Mutations in a nanobody designed against pyridoxamine 5'-phosphate oxidase

The starting design was a 113-residue nanobody (VHH) modelled against pyridoxamine 5'-phosphate oxidase from Hyphomicrobiales. All structures, and all verdicts on whether binding rose, fell or held, came from computation rather than measurement.

Target sequence: MDDFHTKRMILEFLRKHTLAVIATCHRNGTPEAATVDFSVRDNLEIVFSTFKDTRKFDNLAERPGVAFVIGWNDNITVQYEGEATRVPAADIEQYQEAYLNSVPADREFIERGAVMFKATPRWIRYSDFNKEPPELIKIQF

Starting design: QVQLQESGGGLVQPGGSLRLSCAASGTDIQVHAMGWYRQAPGKERELVASISGIGNTSYAESVEGRFTISRDNVKNTLYLQMNSLKPEDTAMYYCRDYVNDSWGQGTQVTVSS

Here is the predicted structure of the unmutated complex.
Amino acid sequence: MDDFHTKRMILEFLRKHTLAVIATCHRNGTPEAATVDFSVRDNLEIVFSTFKDTRKFDNLAERPGVAFVIGWNDNITVQYEGEATRVPAADIEQYQEAYLNSVPADREFIERGAVMFKATPRWIRYSDFNKEPPELIKIQF
Amino acid sequence: QVQLQESGGGLVQPGGSLRLSCAASGTDIQVHAMGWYRQAPGKERELVASISGIGNTSYAESVEGRFTISRDNVKNTLYLQMNSLKPEDTAMYYCRDYVNDSWGQGTQVTVSS
Repeated sequence: MDDFHTKRMILEFLRKHTLAVIATCHRNGTPEAATVDFSVRDNLEIVFSTFKDTRKFDNLAERPGVAFVIGWNDNITVQYEGEATRVPAADIEQYQEAYLNSVPADREFIERGAVMFKATPRWIRYSDFNKEPPELIKIQF
Repeated sequence: QVQLQESGGGLVQPGGSLRLSCAASGTDIQVHAMGWYRQAPGKERELVASISGIGNTSYAESVEGRFTISRDNVKNTLYLQMNSLKPEDTAMYYCRDYVNDSWGQGTQVTVSS
């Protein structure tokens, strides 16, 4: 019933952020985390970039499973789980233009060879600890 | 309530330096994508320098090598260090927070020959 409203509310929250913690999985099962600049699209895709010589690039090349944490101020946070893949060459211009509108400083990052990825969500939880009891809102995709 | 307040503008001779400040209140800009824009009389507002949440920076070609964007997380303040100033740098300078889609009111920089 409120799935559309819930997705819109979460999108509005994510749009108020441009930095995330990303987690990827090494082939040996080790979880590995880093920070990334990101933007979010209307369909809740997360767009980010990373260089080819990073652990997250290597991990995602073989295992697309990804998790994000977004928001850690003001007692509100989003956990986001899904799969990340490279943006296909045919779509690069569209994704890059939209991304750089939110994060223009990454233009030189991308020009130096950072590879653009998109993540599609499978599960999202929004947690607001300013409320008693805490408000927990989940979406399964 | 998000507010951005620029300061540090003024009159300076060609070749001189100024440091602009953008003090933020009502938001923590530590990890925000932020930018400095300028608008000269009769021209469109243009992006001069930007900084991302992870600290990537980018500059307009006309200021590269002369201007440096930075921030001080303790003071919650964005800076633009402007060196080797030219008359072409004369403009109203604006701070922008991309996360809150907020602008300051601007500070005037005038480089007079």

Residues are numbered sequentially along each chain, not by an antibody scheme. The nanobody's CDR2 lay across the target's strand residues L19 and T35 to D37 and the helix spanning P104 to F109. CDR1 met the target at T18 and L19, and CDR3 at K16, T18 and P104. In the framework, L47 rested on the target's P104, and E64 sat near the like-charged E108. All mutations were in the nanobody, and each variant was built on and compared with the baseline, the best design up to that point.

(1) The first variant combined D28G and A33P in CDR1 with I51R and I54P in CDR2. D28 had no steady contact, and I51 only grazed the target's A105. A33 lay against the target's T18 and I54 against L19 and T35 to D37, with backbone hydrogen bonds to T18 and D37, respectively. Predicted affinity showed a large decline, and no reliable pose emerged. Proline lacks an amide hydrogen and may have disrupted those bonds, although no mutation was isolated.

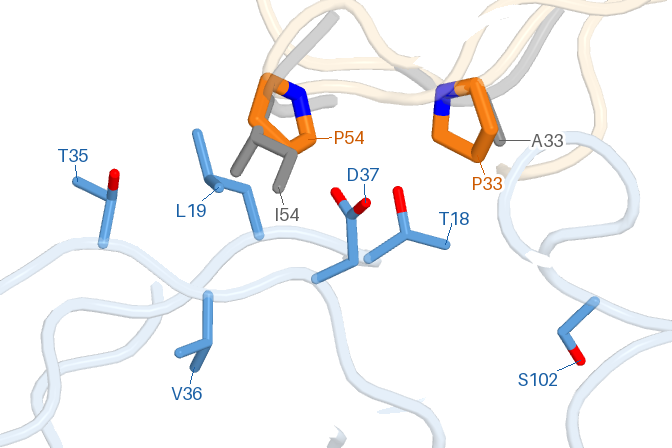
I54P and A33P laid onto the baseline pose near T18, L19 and D37, with old side chains gray, new ones orange and target residues blue. In every panel, a dashed line is a polar contact in that particular model; the discussion ignores those that don't recur across predictions.

(2) S50L changed a CDR2 serine that sat against the target's P104 and A105 and hydrogen-bonded to the A105 backbone. The variant gave a large loss in predicted affinity and could not be placed with confidence. Leucine has no hydroxyl to make that bond and probably needed more room than the helix allowed.

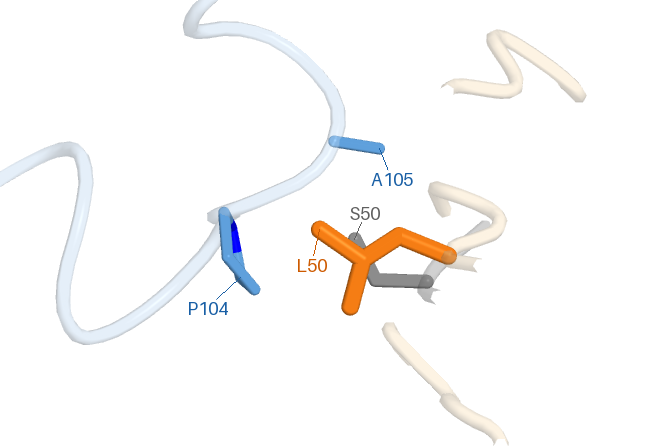
S50L beside target residues P104 and A105.

(3) S52R replaced the CDR2 serine that hydrogen-bonded to the target's D37. Introducing it brought a steep decline in predicted binding, and the pose became uncertain. Arginine can pair with aspartate, but the gap here apparently suited a short hydroxyl better than a long charged chain.

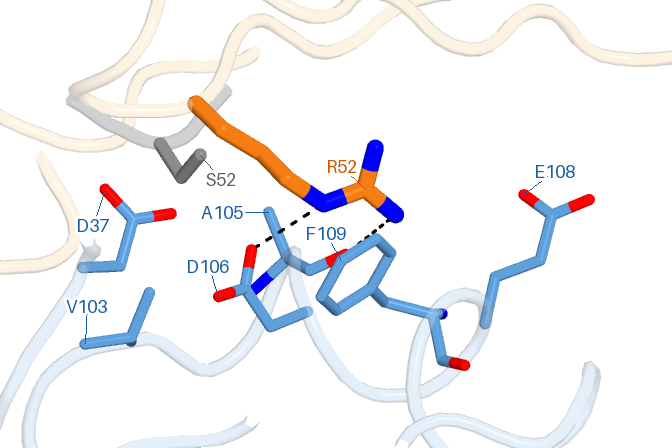
S52R near target residues D37, A105 and D106.

(4) G53N added a side chain in CDR2, where the glycine backbone hydrogen-bonded to the target's D37. Against the baseline, the variant lost heavily on predicted affinity, with no dependable binding geometry. The loop may have needed glycine's conformational freedom, or its small size, to approach D37.

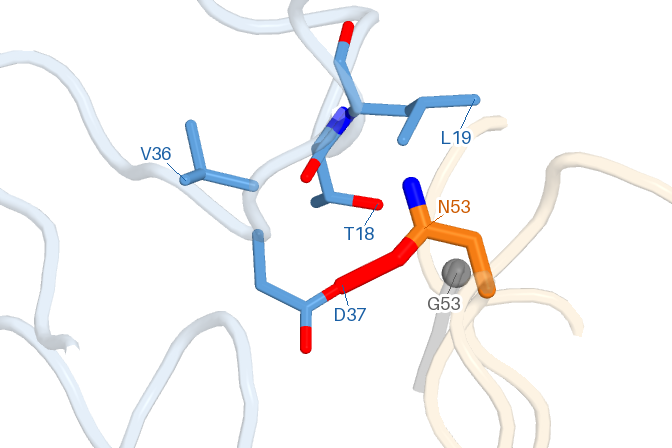
G53N near target residues T18, L19 and D37.

(5) T57R altered a CDR2 threonine at the fringe of the target's A105 and E108. The variant was predicted to bind about as well as the baseline and was not kept. R57 brushed the same residues without forming a salt bridge to E108, suggesting that this side chain pointed largely away from the interface.

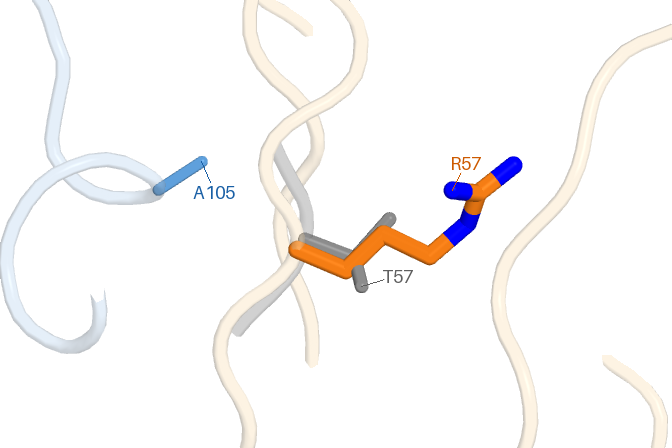
T57R beside target residue A105.

(6) Y98N removed the CDR3 aromatic ring that lay on the target's P104. Predicted binding was flat, and the baseline kept Y98. N98 gave up the P104 contact and hydrogen-bonded to the backbone of the target's S102, so the polar gain may have offset the lost packing.

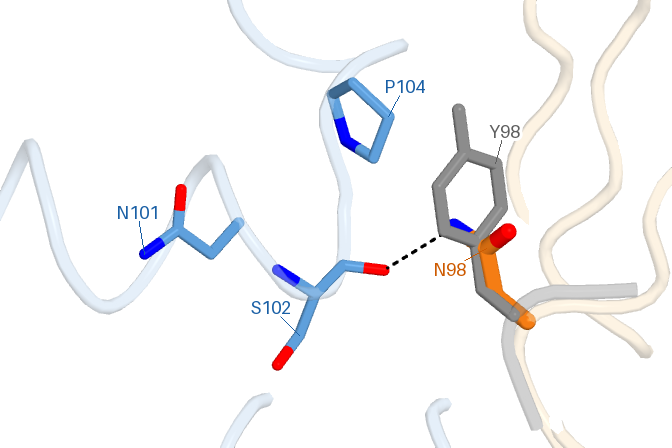
Y98N near target residues N101, S102 and P104.

(7) This variant joined D28N and V31F in CDR1 to N56S and S58Y in CDR2. D28 had no stable partner, while V31 touched the target's L19. N56 lay against the target's A105 and F109 and hydrogen-bonded to D106, and S58 contacted A105 and E108. Computed affinity declined, and the complex was not confidently modelled. Crowding by the new rings or a shorter reach toward D106 could have contributed, but the effects were not separable.

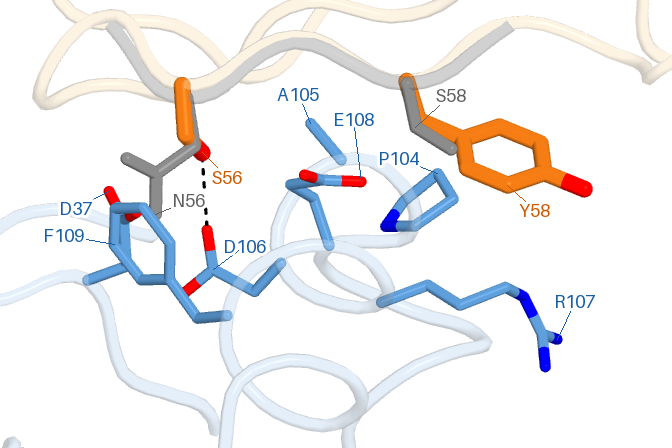
N56S and S58Y near target residues A105, D106, E108 and F109.

(8) S52Q and I54T in CDR2 were made with Y98F and V99G in CDR3. S52 and the I54 backbone bonded to the target's D37, and I54 also covered L19, T35 and V36. Y98 rested on the target's P104, and V99 on K16 and T18. The result was a loss in predicted affinity, without a trustworthy pose. Lengthening residue 52 and stripping the side chain from residue 99 were both plausible causes, though neither mutation was tested alone.

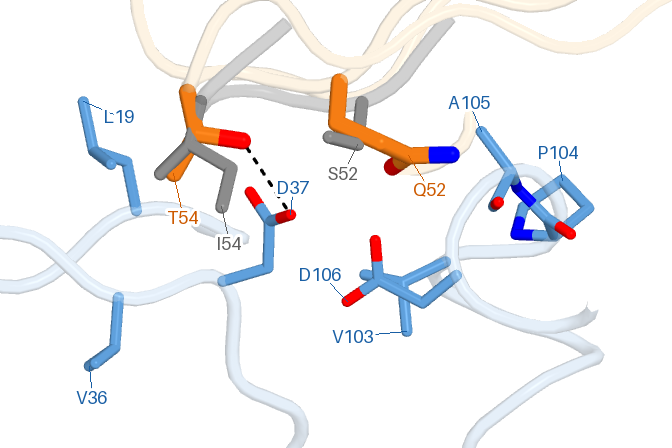
I54T and S52Q near target residues L19, V36 and D37.

(9) G53M placed a flexible, nonpolar side chain on the CDR2 glycine whose backbone bonded to the target's D37. Its introduction produced a large drop in predicted binding and left the placement unresolved. Since polar asparagine had fared similarly, the difficulty probably lay in having a side chain here at all.

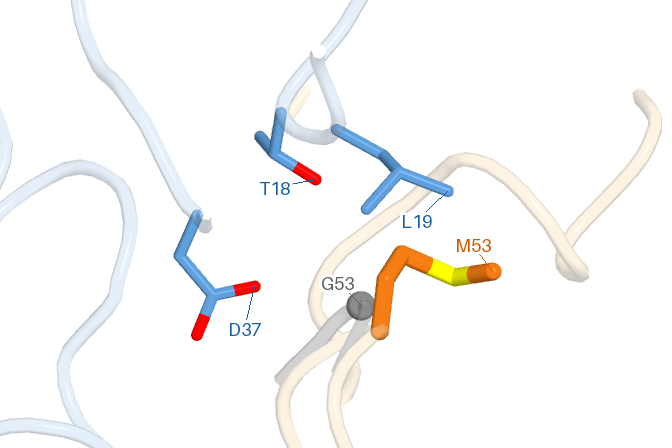
G53M near target residues T18, L19 and D37.

(10) S58I exchanged the CDR2 serine next to the target's A105 and E108 for a branched hydrocarbon. The variant lost to the baseline on predicted affinity, and no convincing pose was found. Isoleucine may have crowded the helix or made a poor neighbour for the E108 carboxylate.

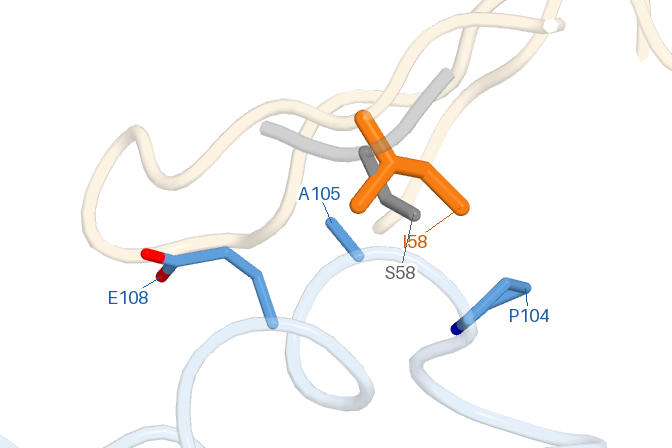
S58I near target residues P104, A105 and E108.

(11) N56F replaced the CDR2 asparagine that hydrogen-bonded to the target's D106 and contacted A105 and F109. The variant was predicted to bind far worse, and its orientation was uncertain. A ring might in principle stack on F109, but it could not supply the bond to D106 and was probably too bulky.

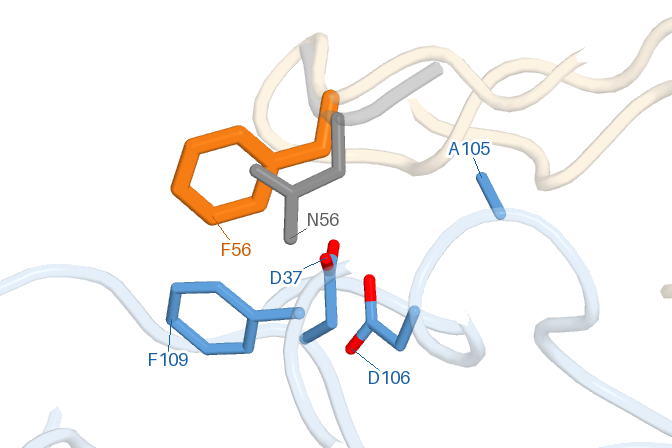
N56F near target residues A105, D106 and F109.

(12) H32L, S52Y, G53V and Y98E spanned all three CDRs. H32 only skimmed the target's T18, S52 and G53 bonded to D37, and Y98 lay on P104. Predicted binding was sharply down, with no reliable complex. The outcome matched the earlier single enlargements at positions 52 and 53, although it could not be assigned to any one mutation.

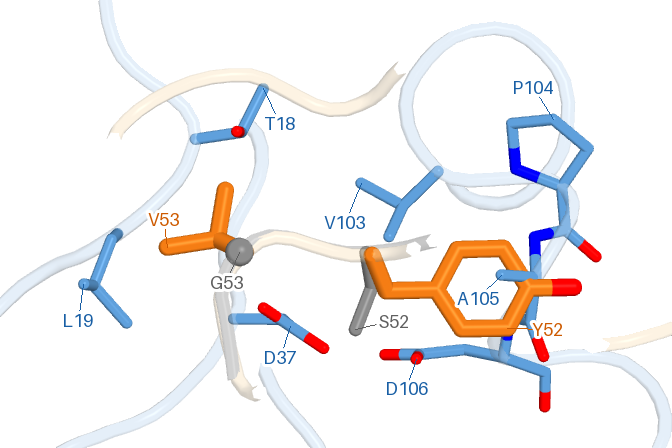
S52Y and G53V laid onto the baseline pose near target residues T18, L19 and D37.

(13) A33R in CDR1 accompanied I51K, I54V and T57P in CDR2. A33 was packed and backbone-bonded against the target's T18, and I54 likewise against D37, with further contacts to L19, T35 and V36. I51 and T57 were peripheral to the target's helix. Computed affinity fell far below the baseline, and the pose was indeterminate. A long arginine beside T18 or a distorted CDR2 could explain this, but the individual effects remained unknown.

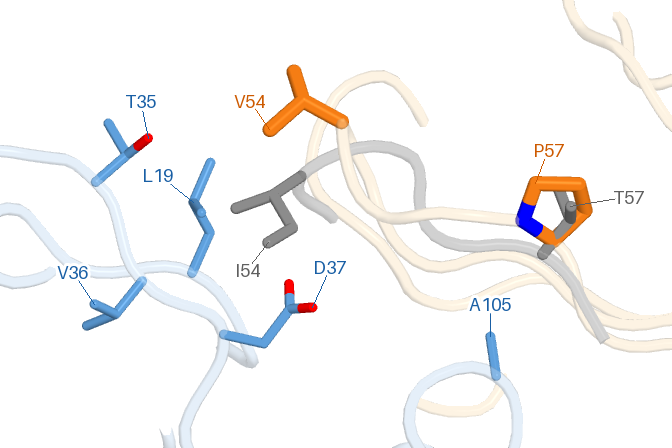
I54V and T57P laid onto the baseline pose near target residues V36, D37 and A105.

(14) V99Y enlarged the CDR3 valine that nestled against the target's K16 and T18. It gave a loss in predicted affinity and no well-defined pose. The space beside those residues probably fitted a compact side chain better than an aromatic ring.

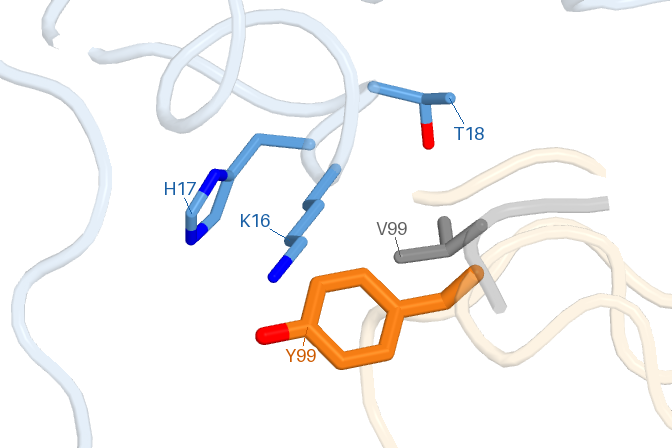
V99Y near target residues K16, H17 and T18.

(15) Y98V substituted a small branched residue for the CDR3 tyrosine on the target's P104. Introducing it brought a large improvement in predicted binding, and the variant became the baseline. V98 contacted both P104 and S102. Elsewhere, V99 reached the target's S102 and V31 reached W72, while I54 left L19. Valine probably let CDR3 settle closer to the helix than tyrosine had, while keeping the nonpolar contact that asparagine had lost.

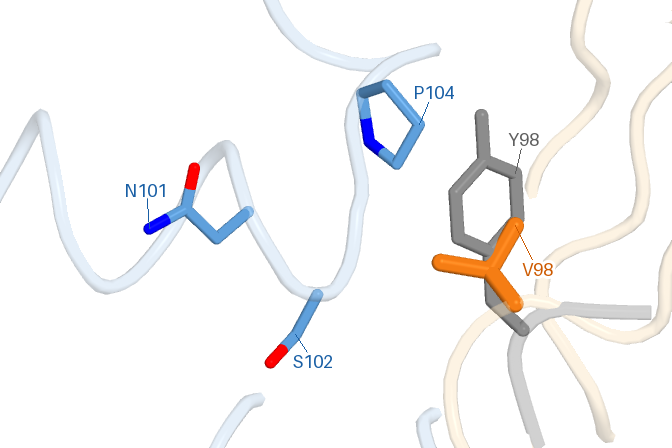
Y98V near target residues N101, S102 and P104.

(16) A33S added a hydroxyl to the CDR1 alanine that lay against the target's T18 and bonded to it through the backbone. The variant beat the baseline on predicted affinity and was carried forward with V98. S33 kept the T18 interactions and formed a hydrogen bond to the backbone of the target's S102, although V31 lost contact with W72. The new bond, obtained with little added bulk, was the likely source of the gain.

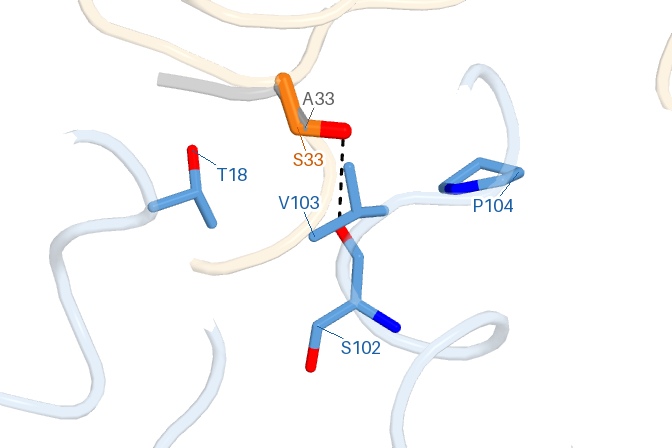
A33S near target residues T18, S102 and P104.

(17) I54Q put a polar side chain in CDR2, where isoleucine contacted the target's T35, V36 and D37 and bonded to D37 through its backbone. The variant was predicted to bind about as well as the baseline and was not adopted. Q54 lost the T35 contact, retained the rest and added a hydrogen bond to the D37 backbone, apparently an even trade.

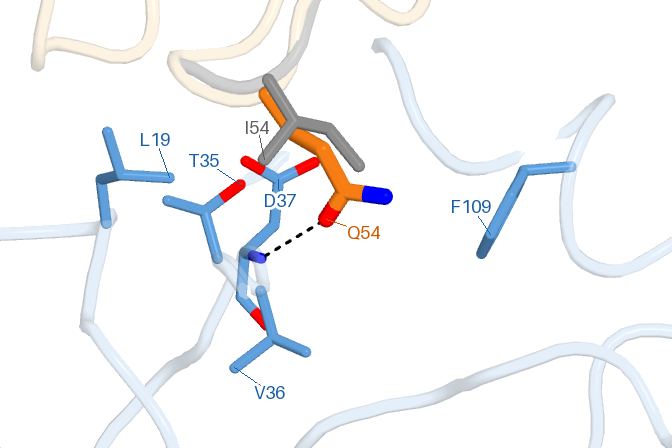
I54Q near target residues T35, V36 and D37.

(18) V31T and H32N in CDR1 were combined with I54Q in CDR2 and N100H in CDR3. V31 touched the target's L19, and I54 lay along T35 to D37. H32 was barely in reach of the target's K16 and T18, and N100 of K16. Predicted binding was up, and all four mutations were kept. T31 held L19, N32 remained marginal, H100 packed against K16, and S58 regained contact with E108. Q54 again left T35 but now bonded to both the backbone and side chain of D37. The added contacts may have helped, but I54Q alone had been neutral, and no single mutation could be credited.

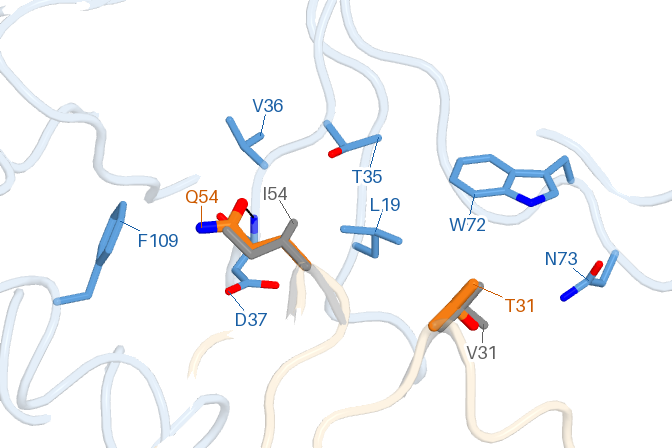
I54Q and V31T near target residues L19, V36 and D37.

The best design overall carried V31T, H32N, A33S, I54Q, Y98V and N100H. It was predicted to bind far better than the starting design, and its interface was modelled with confidence.

Final design: QVQLQESGGGLVQPGGSLRLSCAASGTDIQTNSMGWYRQAPGKERELVASISGQGNTSYAESVEGRFTISRDNVKNTLYLQMNSLKPEDTAMYYCRDVVHDSWGQGTQVTVSS

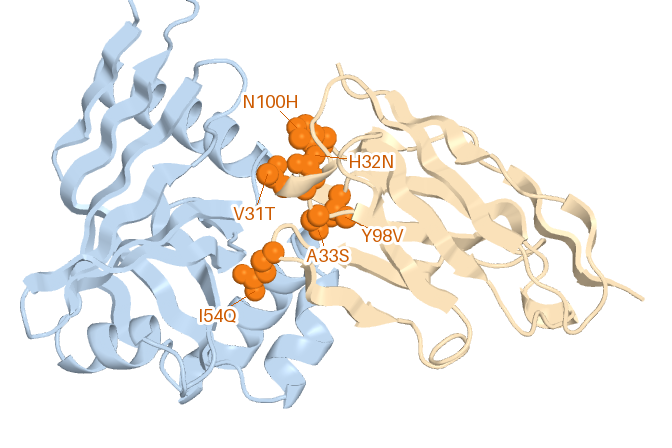
The final complex, with the target pale blue, the nanobody pale orange and side chains that differ from the start as orange spheres.

Against this target, the predictions favored compact side chains and well-placed hydrogen bonds. The target's D37 anchored CDR2 through serine at nanobody position 52, glycine at 53 and the backbone at 54, where isoleucine and glutamine both served. Along the target's helix, the preferred residues were small and polar: S50 bonding to the A105 backbone, N56 bonding to D106, and S58 beside E108. The clearest computed gains came next to the target's S102, from a small nonpolar valine at position 98 that also packed on P104 and a serine at 33 that bridged T18 and S102. Valine suited position 99 against the target's K16 and T18, while T31 and H100 were supported only in combination.

The predictions argued against larger side chains at positions 50, 52, 53, 56, 58 and 99, even where charge pairing or ring stacking looked attractive. Prolines in CDR1 and CDR2 appeared only in combinations predicted to bind far worse and remained suspect, and a positive charge at the peripheral position 57 offered no predicted benefit.